Design review of a minibinder against a bacterial CopG family transcriptional regulator

The target was a bacterial CopG family transcriptional regulator, possibly a single domain of it: MITEVTSKLNPSANHIPEENSKQLIAKARVLNFRLTEVYKEILEAEASRTRQSKTTILKAALAAFDSLDENRKNHWLLESAKLG

The starting binder was: SSGKSKAERKAERQARVKALKEKMRPQLKRVKASPNKEAAKPVAILIIHLLSLLDAFPFEEDDDDEVIDLIARIFDKAAKAFDAQ

Computed backbone of the complex, before any changes:
């Protein structure tokens, strides 16, 4: 019936941009829910592993992303859609 | 921090988060409606990531203002670059 599977599952190959913007919106909502859970898990695990606060982990990750040039940012953004 | 309670500072952070989401959601709609789908795709994904972070993170501590600042900076740069096209 309804089965909830978190994390690592799937990325799925998303077929954007298609003929239907409603399909893109539905994919965005699914991606948002999956990413929210992934972020909660990553922040908890990394904070525990490093003995740093979640705030510190997140600041470091955001600063690292912000430091990338455009091509590298786009690469990782497109890769992230495959994972989540 | 001085002169305000911990609860008041948290409420201010929550208001900042809410305002940032309200700024980001219309931008996401514009990006999704763009005929330039190749340029739009990574920007839409980025905004979804940033909205997800704002939903996942509780912003309980004073230092979390720095997280909000970074999210806003990343969003503003991407939105400005996209809108300039």
């Amino acid at each position: 019936m309804i089965t909830e599977v978190t994390s690592k599952l799937n990325p799925s190959a998303n077929h954007i941009p298609e003929e239907n913007s409603k399909q893109l919106i539905a994919k965005a909502r699914v991606l948002n829910f999956r990413l929210t859970e992934v972020y909660k898990e990553i922040l908890e695990a990394e904070a525990s592993r490093t003995r740093q606060s979640k705030t510190t982990i997140l600041k470091a990750a955001l600063a690292a992303f912000d430091s990338l040039d455009e091509n590298r940012k786009n690469h990782w953004l497109l890769e992230s859609a495959k994972l989540g | 921090s001085s002169g305000k309670s911990k609860a008041e500072r948290k409420a201010e952070r929550q208001a900042r988060v809410k305002a940032l989401k309200e700024k980001m959601r219309p931008q996401l709609k514009r990006v999704k409606a763009s005929p330039n789908k190749e340029a739009a795709k990574p920007v839409a994904i980025l905004i979804i990531h940033l909205l997800s972070l704002l939903d996942a993170f509780p912003f309980e501590e004073d230092d979390d203002d720095e997280v909000i600042d970074l999210i806003a900076r990343i969003f503003d740069k991407a939105a400005k670059a996209f809108d300039a096209q």

All structures here were modelled, and every effect on binding is a prediction rather than a measurement.

Predicted affinity for the target improved after L54M. This position in the binder's second helix made no steady contact with the target as either leucine or methionine, so the contacts did not explain the gain. L54M was carried forward.

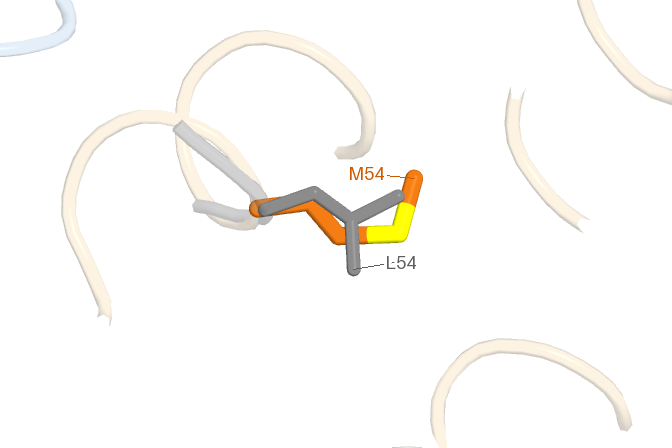
L54M, with no target residue close enough to draw; close-ups show the old side chain in gray, the new one in orange and target residues in blue. Dashes in these pictures mark polar contacts in a single prediction; the text counts only contacts that most of the models share.

Binding-wise, the D64E mutant was predicted to be impaired. D64, in the binder's third helix, had hydrogen-bonded to target T55, whereas the longer glutamate only rested against it. Elsewhere, binder S52 and D55 gained hydrogen bonds to target T36 and N32 respectively, and binder A56 lost touch with target K40. The extra length may have fitted poorly beside T55. D64 was retained.

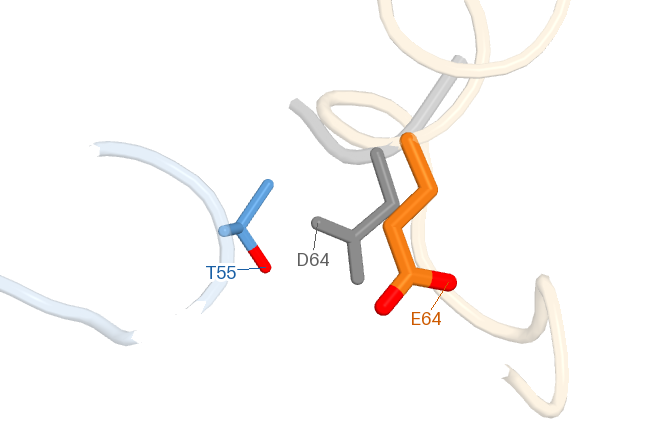
D64E beside target T55.

For the A81K mutant, modelled binding stayed about the same. The third-helix alanine had no steady target contact, while lysine reached target E70 and formed a salt bridge. The backbone of binder S52 also gained a hydrogen bond to target T36. An exposed charge pair often barely repays the cost of displacing water, which may have applied here. A81K was not kept.

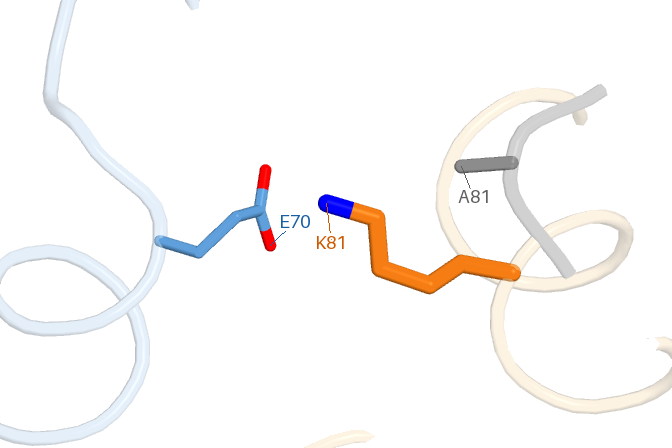
A81K beside target E70.

Given H49Q, the binder was expected to bind the target worse. H49, in the second helix, had packed against target L35 and hydrogen-bonded to target Y39 and S80. Glutamine preserved the hydrogen bonds but lost L35, suggesting that the ring's packing mattered alongside its polar atoms. Histidine stayed.

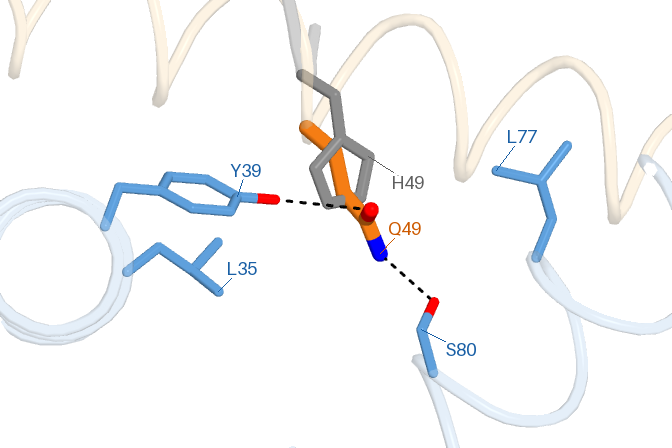
H49Q among target L35, Y39, L77 and S80.

With F57Q, predicted binding went down. F57, in the loop following the binder's second helix, had lain against target K54 and L58, but glutamine touched only L58. A flexible amide was probably a poor replacement for a flat ring against these side chains. The substitution was dropped.

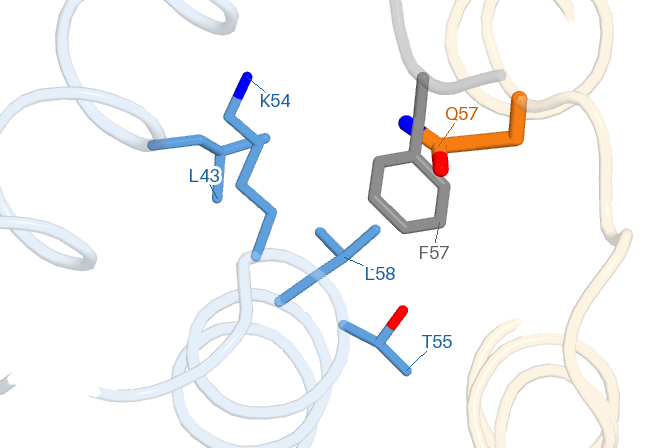
F57Q among target L43, K54, T55 and L58.

Computed affinity fell sharply after L53Y. The second-helix leucine had packed against target Y39 and L58, and with tyrosine the complex could not be modelled with confidence. There were no reliable new contacts to inspect, but a large, hydroxyl-bearing ring plausibly did not fit this hydrophobic site. L53Y was discarded.

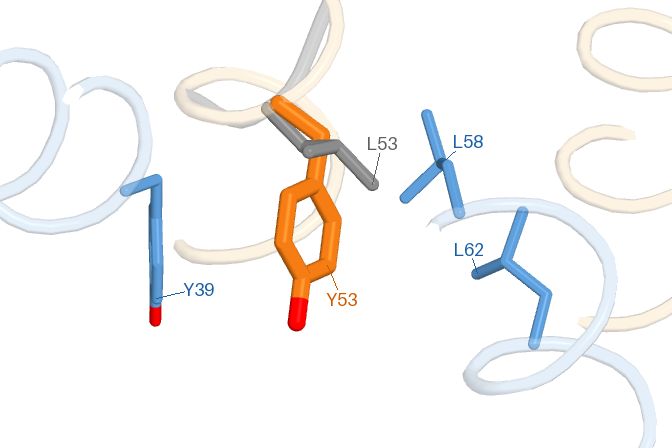
L53Y with target Y39, L58 and L62.

In binding terms, the V67E mutant was predicted to be severely impaired. V67, in the third helix, had nestled against target L58 and K59, and the mutant yielded no trustworthy bound arrangement. Despite the nearby lysine, placing a carboxylate against a leucine was probably too costly. Valine remained.

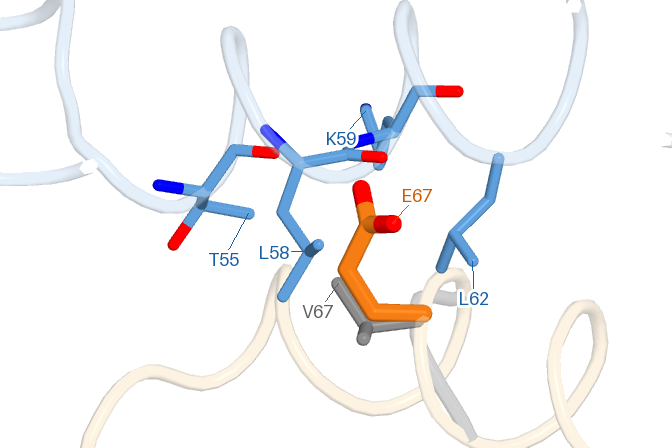
V67E laid onto the earlier design's pose, with target T55, L58, K59 and L62.

For the L53I mutant, modelled binding improved on the best design so far, which carried only L54M. Isoleucine met the same target residues as leucine, Y39 and L58, and binder D55 gained contact with target T36. Taken with the tyrosine result, this suggested a site suited to a compact aliphatic side chain and sensitive to its branching. L53I was carried forward with L54M.

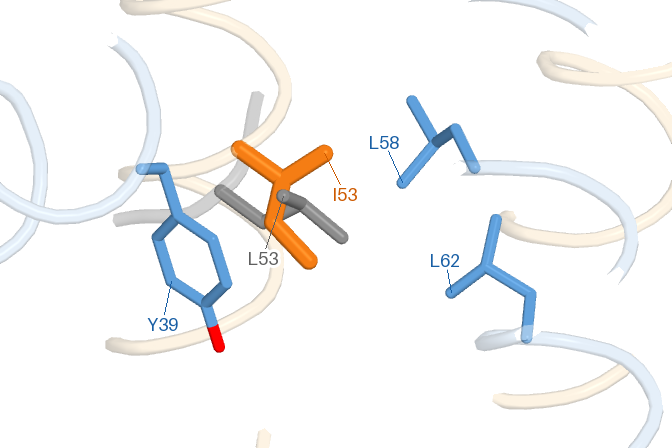
L53I with target Y39, L58 and L62.

With S52N, the binder was expected to bind far worse. S52, in the second helix, had hydrogen-bonded to both the backbone and side chain of target N32 while touching target L35 and Y39. Asparagine kept the packing but lost those bonds. Binder D55 also lost target T36, while binder F57 gained target L43. The small hydroxyl apparently met a geometry that the larger amide could not, and serine was retained.

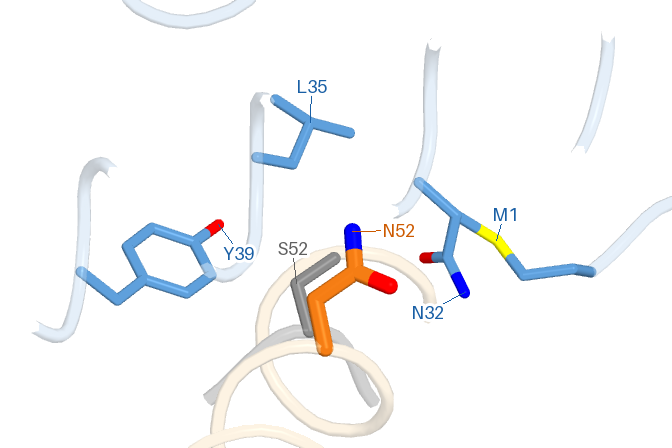
S52N with target M1, N32, L35 and Y39, the old binder laid onto the new pose.

L70Q left predicted binding about where it was. The third-helix leucine had packed against target K59 and L62. Glutamine did likewise and added a hydrogen bond to the K59 backbone, which perhaps only offset the loss of hydrophobic character. It was not adopted.

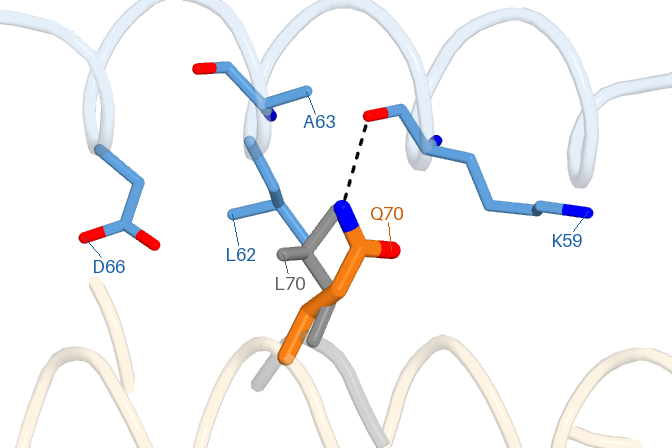
L70Q among target K59, L62, A63 and D66.

Predicted affinity was essentially unchanged after D63E. The aspartate, in the binder's third helix, had only grazed target T55, and the longer glutamate rested against it. That added contact seemed to be worth little, and D63 stayed.

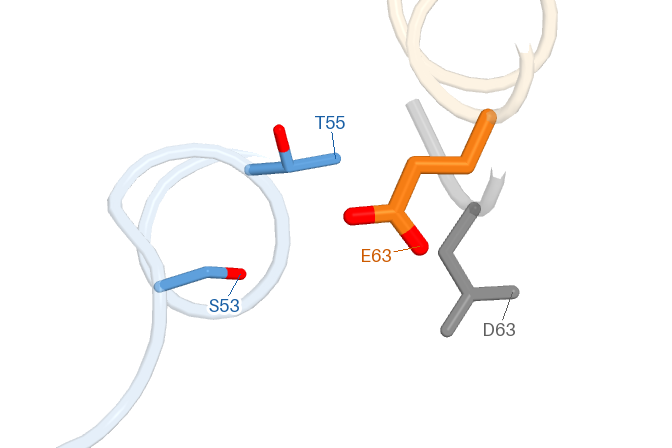
D63E near target S53 and T55.

Binding-wise, the K32L mutant was predicted to be improved. The lysine, in the binder's first helix, had made no steady target contact, but leucine packed against target L24 and I25. The gain probably came from covering this hydrophobic patch, which drew the first helix into the interface. K32L joined L54M and L53I in the best design so far.

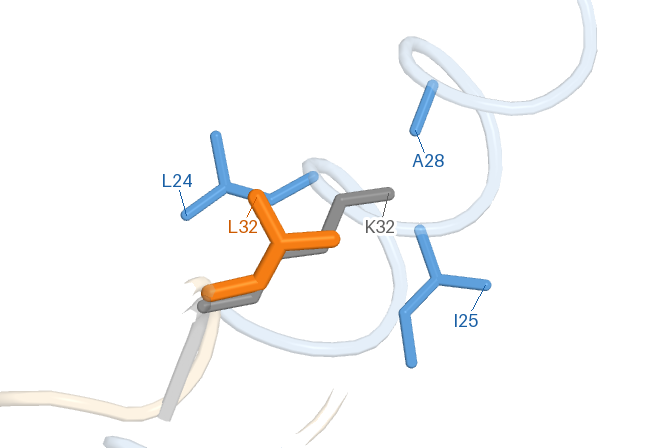
K32L with target L24, I25 and A28, the old binder laid onto the new pose.

For the F57W mutant, modelled binding deteriorated greatly. In the best design so far, F57 lay against target K54, T55 and L58. Tryptophan kept these and also reached target L43, but binder D55 lost target T36 and binder A56 lost target Y39. The bulkier ring may have pried the end of the second helix away from the target. It was not kept.

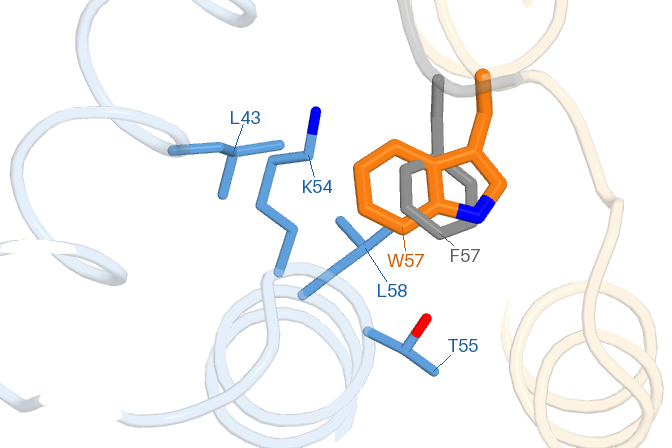
F57W among target L43, K54, T55 and L58.

Given F57D, the binder was expected to bind much more weakly. The binder shifted on the target, and aspartate formed a salt bridge with target R29 instead of occupying the ring's site at K54, T55 and L58. The salt bridge from binder R73 to target D66 was lost as well. A short, charged side chain probably could not hold the original site, and F57 again remained.

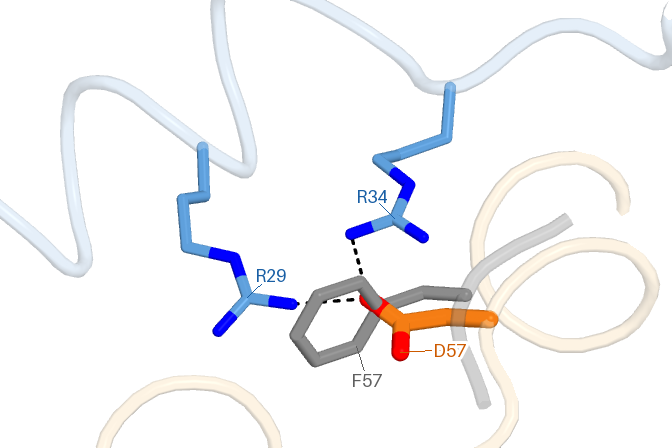
F57D with target R29 and R34, the old binder laid onto the new pose.

With D64G, predicted binding held roughly steady. Glycine gave up the hydrogen bond to target T55 and scarcely met that residue, while binder D63 came to rest against it. The bond thus appeared dispensable, so the earlier D64E penalty more likely arose from accommodating the longer side chain. D64G was not carried forward.

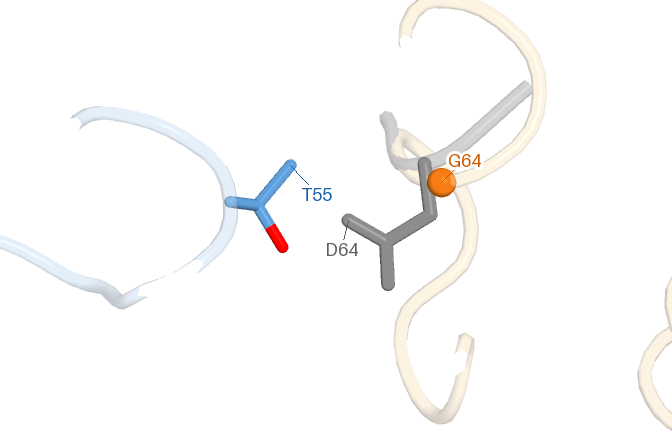
D64G beside target T55.

Computed affinity was about the same after I74M. The third-helix isoleucine had touched target L62, F65 and D66, and methionine kept only L62 and F65. Binder P42, L46 and L70 also lost their contacts with target L77, F65 and K59 respectively. The contacts did not explain why these losses cost so little, though the position did stay hydrophobic. Isoleucine was retained.

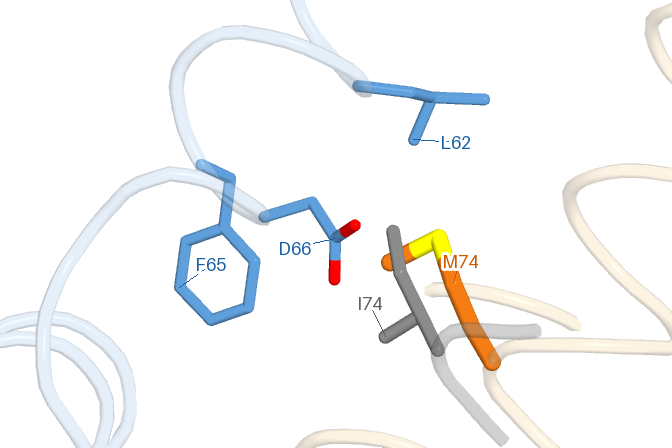
I74M with target L62, F65 and D66.

In binding terms, the F57H mutant was predicted to be essentially unchanged. Histidine kept the packing against target K54 and L58 but lost T55. Binder D64 gained packing against T55, and binder D63 formed a salt bridge with target K59. Set beside glutamine, tryptophan and aspartate, this suggested that the site preferred a flat ring of modest size. F57H was not adopted.

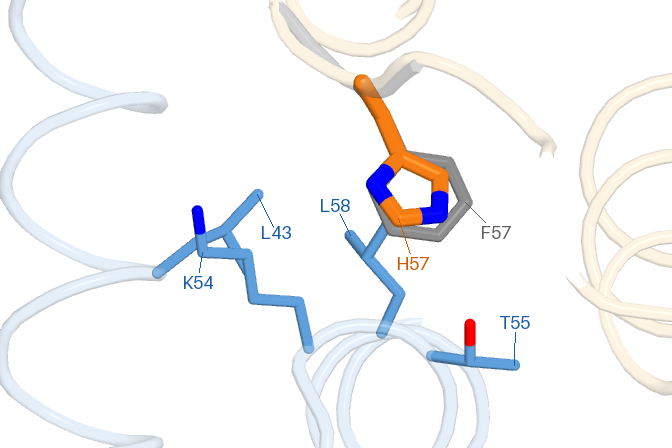
F57H among target L43, K54, T55 and L58.

For L70Q, now tested with K32L present, modelled binding again stayed about level. As before, glutamine preserved leucine's packing against target K59 and L62 and added a hydrogen bond to the K59 backbone. The position seemed to tolerate a polar tip without benefiting from it, and L70 stayed.

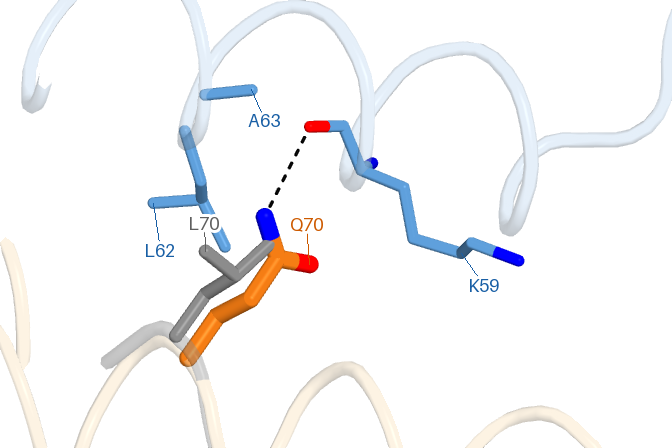
L70Q with target K59, L62 and A63.

The best design overall was K32L+L53I+L54M, which had a confidently modelled interface and was predicted to bind far better than the start: SSGKSKAERKAERQARVKALKEKMRPQLKRVLASPNKEAAKPVAILIIHLLSIMDAFPFEEDDDDEVIDLIARIFDKAAKAFDAQ

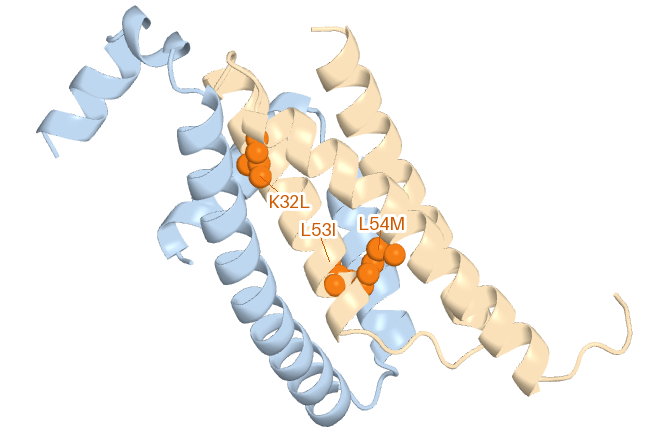
The final complex, with the target in pale blue, the binder in pale orange and the side chains that differ from the start as orange spheres.

The predictions favored a binder that covered the target's hydrophobic helical surface with closely fitting side chains. On the binder, that meant leucine at 32 against target L24 and I25, isoleucine at 53 against target Y39 and L58, valine at 67 against target L58 and K59, and phenylalanine or histidine at 57 against target K54 and L58. Methionine was favored at 54, for no evident reason at the interface. The polar residues that appeared most important were binder S52, bonded to target N32, and binder H49, which combined packing on target L35 with bonds to target Y39 and S80.

Binder P42, I45, L46, I48 and I71 supplied further packing, and binder E66, R73 and K77 formed salt bridges with target K59 or D66, but none of these was varied. Positions 63, 70, 74 and 81 tolerated the substitutions tried, and added salt bridges or hydrogen bonds did not reliably help. The predictions argued most strongly against oversized side chains at 52, 53 and 57 and acidic ones at 57 and 67, and also against glutamine at 49 or 57 and glutamate at 64.